Researcher: A lone tryptophan sits among charged loop residues at this site on a DUF4176 domain-containing protein from Bacillaceae.

The target sequence is: MKKYLPIGSVVLLKGGEKRIMIYGRQQKELRSDKIWNYIACLYPEGNLSEDYMYLFNQDQIERVYFVGF

The starting nanobody is: QVQLQESGGGLVQAGGSLRLSCAASGGTIDNKTVAWFRQAPGKAREFAAGINYDGSSTDYEDSVKGRFTISRDNAKNTMYLQMNSLKPEDTAVYYCAAEFQRLNRDFSKQELYDYWGKGTQVTVSS

Here is the predicted structure of the unmutated complex.
């Protein structure tokens, strides 16, 4: 089992072109039993709005640009 | 990267039906919100229908509500727009678009979509 990336990590998702920074882990989706491994915002822009808060799992990560501290 | 290809457009008489398909390649859409946008001649591109990654939430522009149904088949990496009771004002180029699942479920914001098809023409004659 792989350990999950720490908050502050910057990644690219499979099929995506935008760098995103993980700021939360084990995020429960509202009105669902679904728990996402991560929630992230755009990097370097940050948390611009709820429109730019991405939900995803470990297996969707294509590249890690930076591993958080 | 994910590439989207629409099909199923064409010429149809008012009152008729069409089913549009959007096939994805180069990656999966099973983690993505998908939407259909349309652009009538001389008009801005506008939202028609959207569906979240697992199909549990959908939304429609008011003028198509009750007539259009968006659906997805993640196993086939494809999404669909069933268009019934077509009207001449539905004439447009229809584009499929995809983005990763977001916390906010406003499907209508076209600037947030990362991937776009080339479009398929739908023409509804009177």
């Amino acid at each position: 089992m792989k350990k999950y990336l720490p908050i502050g990590s910057v990644v690219l998702l499979k099929g995506g072109e935008k760098r995103i920074m993980i700021y939360g882990r084990q995020q429960k989706e509202l009105r669902s039993d679904k728990i996402w491994n991560y929630i992230a915002c755009l990097y370097p822009e940050g948390n611009l709005s709820e429109d730019y808060m991405y939900l995803f799992n470990q297996d969707q990560i294509e590249r890690v640009y930076f591993v958080g501290f | 990267q994910v590439q989207l290809q629409e099909s199923g457009g064409g010429l149809v008489q008012a009152g008729g039906s069409l089913r549009l398909s959007c096939a994805a390649s180069g990656g999966t859409i099973d983690n993505k919100t998908v939407a259909w946008f349309r652009q009538a001649p001389g008009k801005a591109r506008e939202f028609a229908a959207g569906i979240n990654y697992d199909g549990s939430s959908t939304d429609y522009e008011d003028s198509v509500k009750g007539r259009f149904t968006i659906s997805r088949d993640n196993a086939k990496n494809t999404m669909y727009l069933q268009m019934n009771s077509l009207k001449p004002e539905d004439t447009a180029v229809y584009y499929c678009a995809a983005e990763f699942q977001r916390l906010n479920r406003d499907f209508s914001k076209q600037e947030l979509y990362d991937y776009w098809g080339k479009g398929t023409q739908v023409t509804v004659s009177s």

Modeller: Both the structures and the binding outcomes are computed, not measured. Numbering is sequential along each chain, and every edit is to the binder. Its CDR3 pairs backbone to backbone with target M53 and L55, while CDR2 meets that tryptophan, W36.

Researcher: What do F100I and R102V do in CDR3?

Modeller: They are predicted to be damaging. F100 lies against target L13, G16 and Y54, and R102 forms a salt bridge with D51. Valine cannot supply that charge, but the variant has no reliable pose, leaving the cause uncertain.

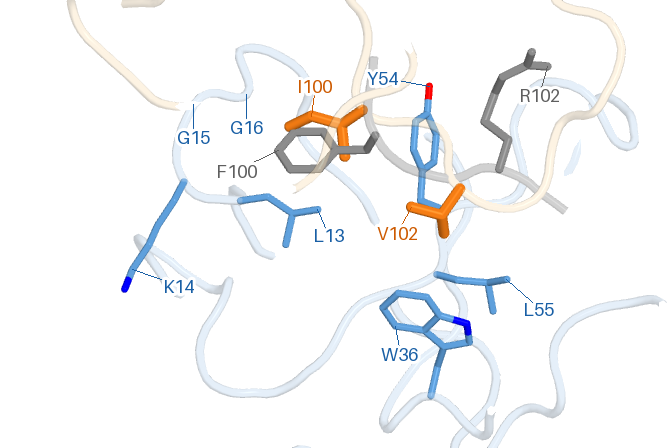
F100I and R102V near target L13 and Y54, with old side chains gray, new ones orange and target residues blue. Dashes in these pictures mark polar contacts in a single prediction; the text counts only contacts that most of the models share.

Researcher: And Y115F, at the end of CDR3?

Modeller: Predicted affinity rises, making this the incumbent. Losing the hydroxyl removes hydrogen bonds to the target backbone at G15 and G16, though the ring still touches G15. Binder N31 gains contact with target W36, and L103 with E50. The gain has no obvious explanation.

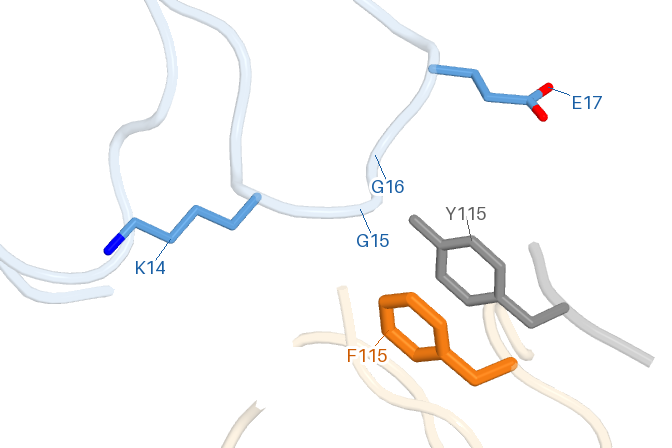
Y115F beside target G15 and G16.

Researcher: Next, N31D in CDR1 with Q101F in CDR3?

Modeller: The calculation strongly disfavors them. F101 keeps the backbone bond to target L55 but brings a nonpolar ring against acidic E29. D31 hydrogen-bonds to target Q60, yet leaves W36 and sits near the like charge of D59. Either edit could be responsible.

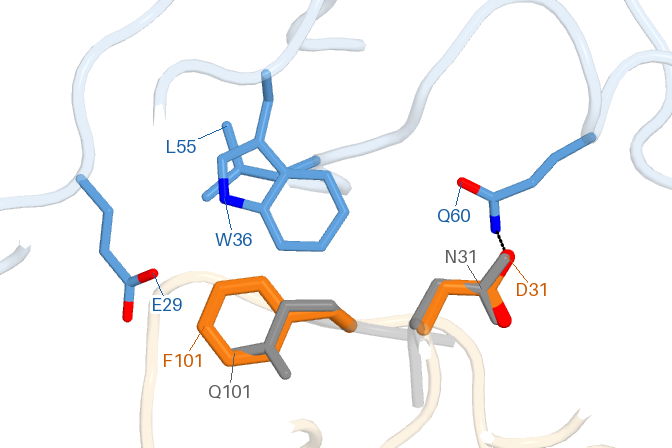
Q101F and N31D with target E29, W36, L55 and Q60.

Researcher: How about N31Q, Y53F and N104H?

Modeller: That trial is expected to reduce affinity. Q31 adds hydrogen bonds to target N57 and D59, and H104 still touches E50. In CDR2, however, F53 lacks the hydroxyl that bonded to target E29, a plausible cost.

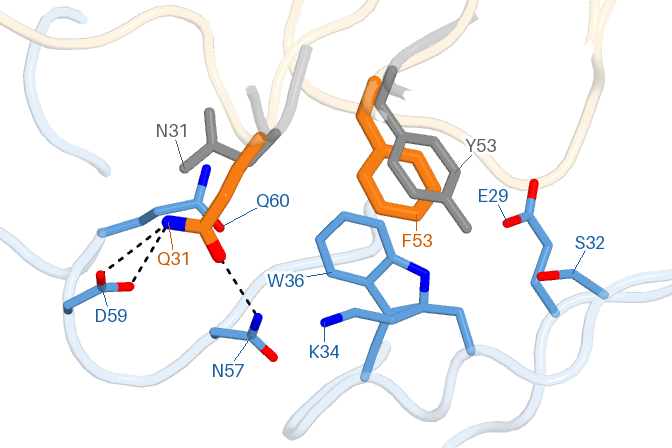
Y53F and N31Q with target E29, W36, N57 and D59.

Researcher: F100K, R105H and F115L?

Modeller: Predicted affinity falls sharply, and the binder cannot be placed reliably. R105 has no steady contact to lose, but two rings that touch the target disappear, and lysine puts a charge where F100 meets nonpolar L13.

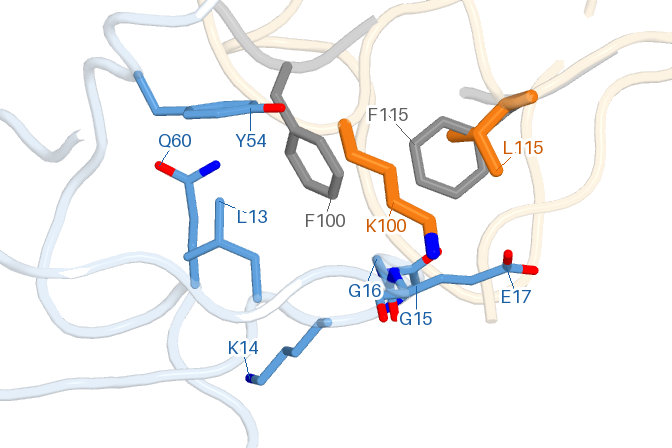
F100K and F115L, laid onto the earlier design's pose, near target L13 and G15.

Researcher: What about F100L alone?

Modeller: It is predicted to be very harmful, again leaving the pose uncertain. Leucine is hydrophobic too, so that property seems insufficient beside target L13 and Y54. A flat ring of suitable size may matter.

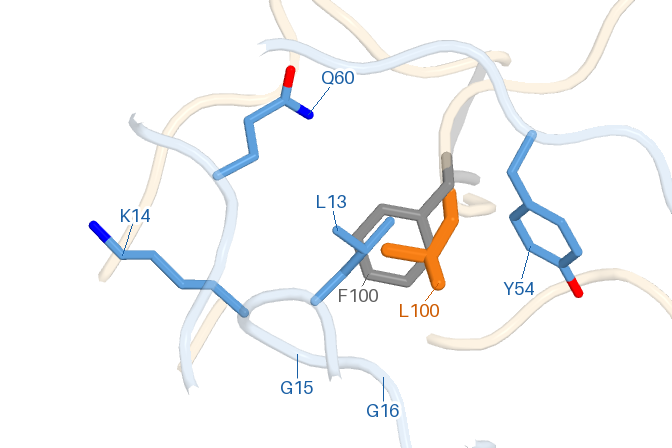
F100L near target L13, G16 and Y54.

Researcher: N31D, L103P and F115Y?

Modeller: These are heavily disfavored, with no dependable complex to inspect. L103 shares a backbone hydrogen bond with target M53, and proline has no amide hydrogen to donate. That makes it a suspect, though not an isolated one.

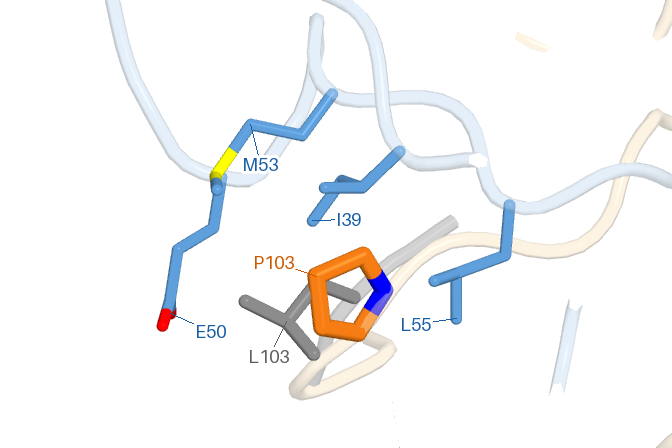
L103P near target E50, M53 and L55.

Researcher: Y53R, F100W and R102K?

Modeller: They are expected to reduce affinity greatly, and no convincing pose emerges. Tryptophan may be too bulky beside target L13, while the other edits replace groups that hydrogen-bond to target E29, D51 and Y54.

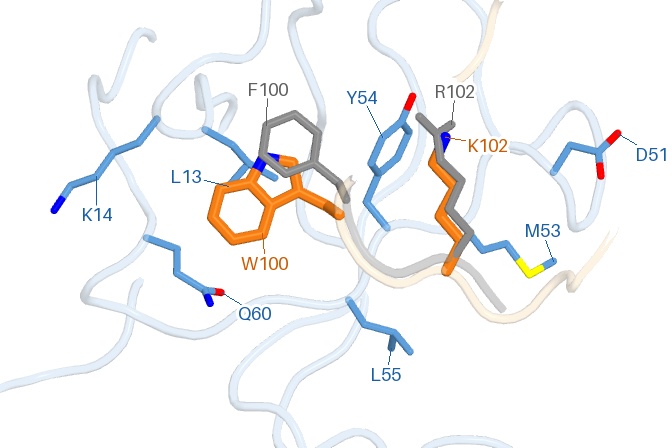
F100W and R102K near target L13, D51 and Y54.

Researcher: What happens with L103E and N104G?

Modeller: Predicted affinity rises substantially, and both edits enter the incumbent. E103 retains the bond to target M53, adds contact with L30 and L55, and hydrogen-bonds to the L30 backbone and, through its own backbone, to R31. G104 gains a backbone bond to target E50. Glycine's flexibility may let the loop settle closer, with the new bonds outweighing repulsion from target E29.

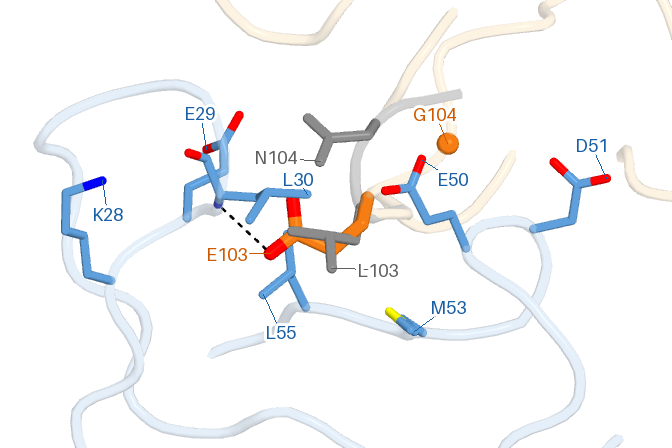
L103E and N104G with target E29, L30, E50 and M53.

Researcher: Then N31D, E99R and F100H?

Modeller: The set is predicted to be advantageous and is carried forward. H100 gives up target G16 and Y54 but stays against L13, hydrogen-bonding to Q60 and the K14 backbone. A polar ring seems to suit this partly polar spot. D31 keeps its contacts despite nearby target D59, and R99 makes no steady contact. Binder R102 trades its salt bridge for hydrogen bonds to target Y54 and the D51 backbone. No single edit can take the credit.

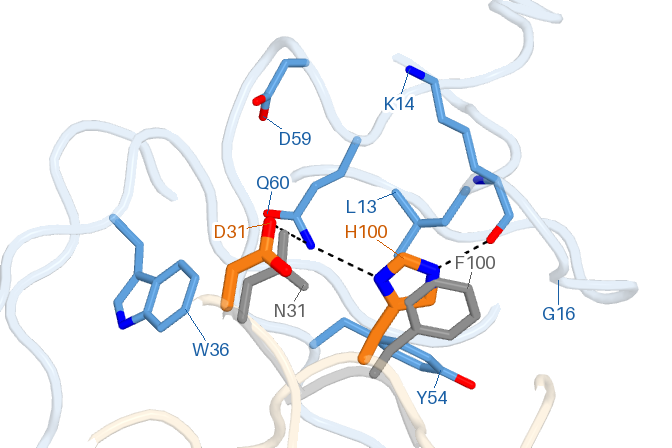
F100H and N31D with target L13, K14, D59 and Q60.

Researcher: R102K with E103H?

Modeller: The pair is predicted to be severely damaging. Lysine keeps the charge but loses arginine's hydrogen bonds to target D51 and Y54. H103 holds only M53, abandoning L30, E50 and L55. Hydrogen-bond geometry appears to matter beyond charge.

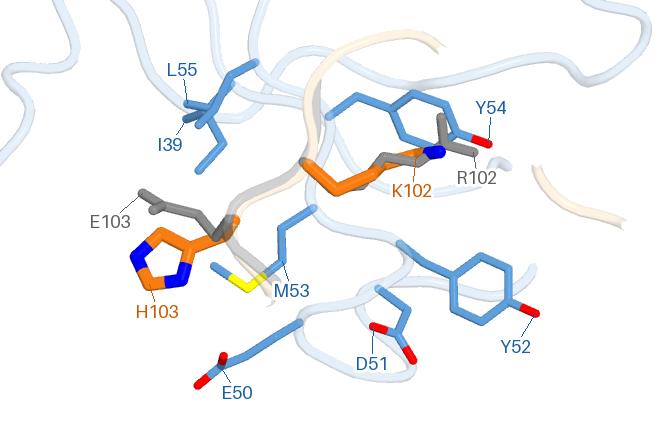
E103H and R102K with target D51, M53, Y54 and L55.

Researcher: F115S by itself?

Modeller: Predicted affinity falls. Phenylalanine rests against target K14 and G15, whereas serine makes no lasting contact, probably because it is too short to cover that loop.

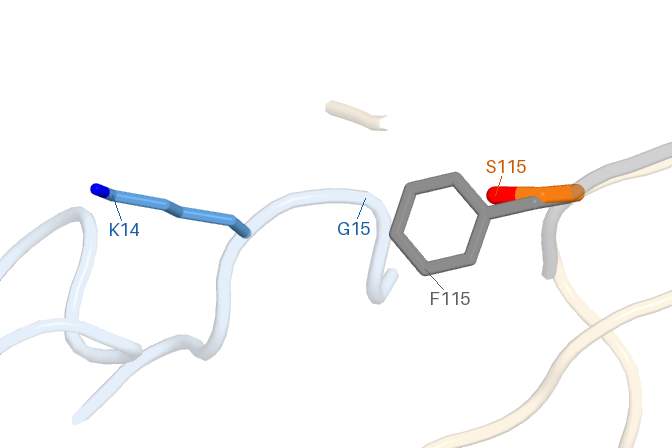
F115S beside target K14 and G15.

Researcher: And R105W?

Modeller: It is predicted to be tolerated, with no clear gain, so the incumbent stands. Arginine only grazes target R31, and tryptophan lies against it. Extra contact at this edge seems to count for little.

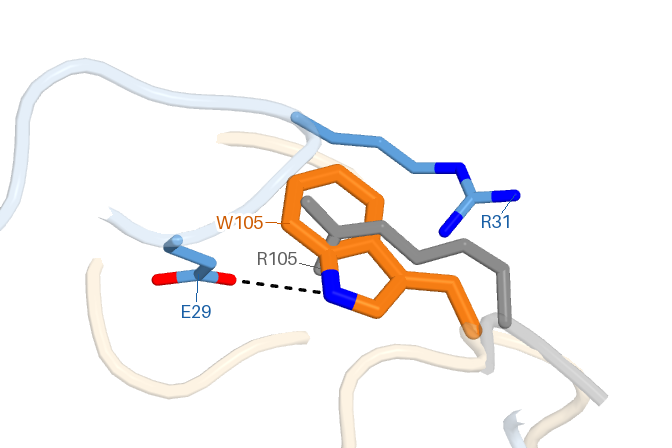
R105W near target E29 and R31.

Researcher: Y53I with H100D?

Modeller: They are expected to reduce affinity markedly. I53 still touches target K34 and W36 but loses the hydrogen bond to E29. D100 keeps L13 and Q60 but loses the K14 backbone, whose carbonyl would need a donor that aspartate lacks. Both losses may contribute.

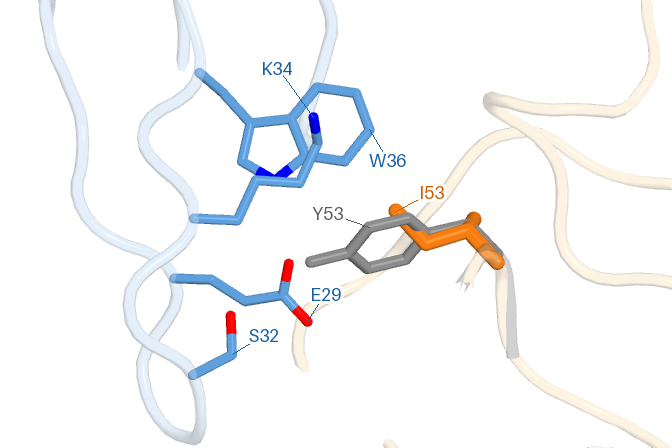
Y53I near target E29, K34 and W36.

Researcher: R102F and G104T?

Modeller: The calculation disfavors these by a wide margin. F102 touches the same target residues as arginine but loses its hydrogen bonds. T104 keeps the E50 bond and adds one to target D51, apparently without compensating. Its branched side chain may also constrain the loop.

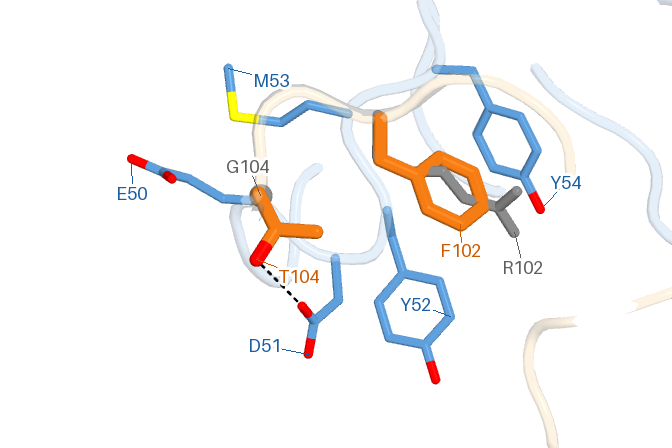
R102F and G104T with target E50, D51 and Y54.

Researcher: R102N and E103V?

Modeller: This trial is predicted to be harmful. The shorter N102 still bonds to the target's D51 backbone but loses M53 and Y54. V103 preserves the backbone pairing and much of the packing, but loses target L30. Reach seems useful at both positions.

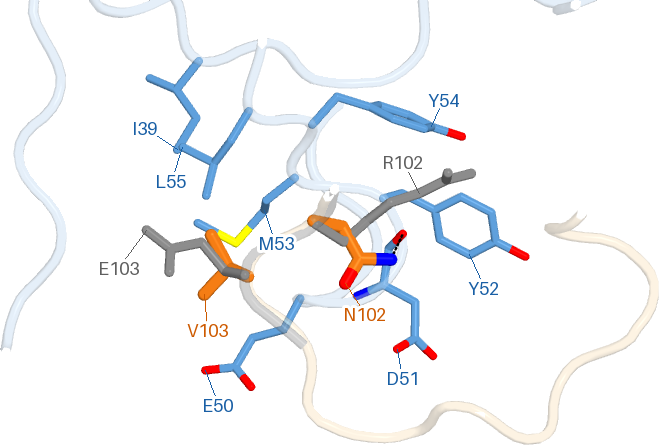
E103V and R102N with target D51, M53, Y54 and L55.

Researcher: What of H100F, E103L and G104N?

Modeller: Predicted affinity falls steeply with these reversions. F100 regains target G16 and Y54 but drops the bonds to K14 and Q60, and L103 loses L30 and L55. N104 retains the backbone bond to target E50, so that bond does not require glycine.

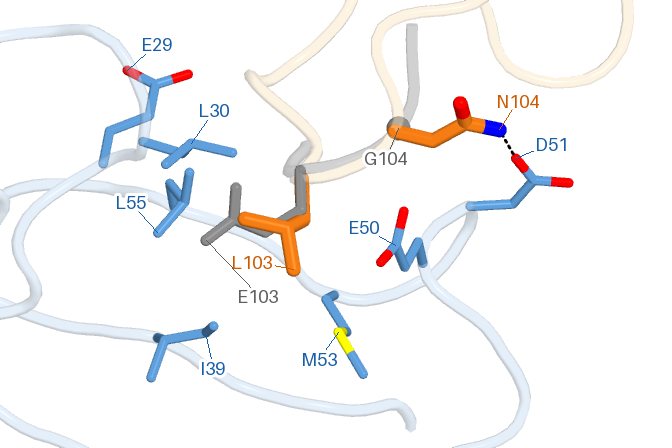
E103L and G104N with target L30, E50, D51 and M53.

Researcher: H100F, E103P and D106R?

Modeller: Together they are strongly disfavored. R106 turns repulsion from target D51 into a salt bridge, but F100 forfeits histidine's hydrogen bonds. P103 loses the bonds to target L30 and M53, and neighboring G104 loses its bond to E50. The new charge pair seems unable to offset so much.

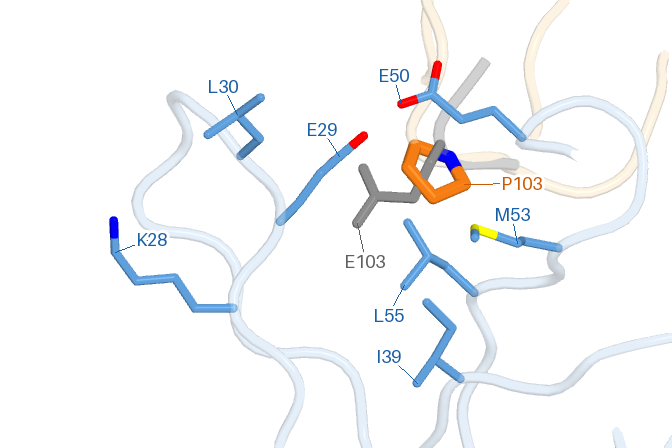
E103P near target L30, E50 and M53.

Researcher: Which design comes out best overall?

Modeller: The one carrying N31D, E99R, F100H, L103E, N104G and Y115F. It has a confidently modelled interface and is predicted to bind far better than the start.

Its sequence is: QVQLQESGGGLVQAGGSLRLSCAASGGTIDDKTVAWFRQAPGKAREFAAGINYDGSSTDYEDSVKGRFTISRDNAKNTMYLQMNSLKPEDTAVYYCAARHQREGRDFSKQELYDFWGKGTQVTVSS

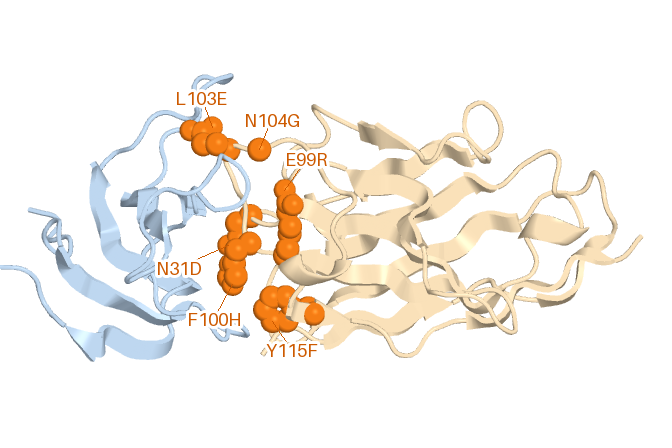
The final complex, target pale blue and binder pale orange, with side chains that differ from the start as orange spheres.

Researcher: So what does this target want from a binder?

Modeller: The predictions favor a CDR3 whose backbone bonds to target L55, M53 and E50 through Q101, E103 and G104. Around that, they favor a small hydrogen-bonding ring at 100, arginine at 102 for target D51 and Y54, and glutamate at 103 reaching the L30 backbone. Binder F115 covers target K14 and G15, Y53 bridges E29 and W36, and K109 pairs with D51. Position 105 looks permissive.

They argue against leucine at 100, serine at 115, proline at 103, and giving up the hydrogen bonds of Y53 or R102. Only the first two are isolated by single edits, so the other warnings are less certain.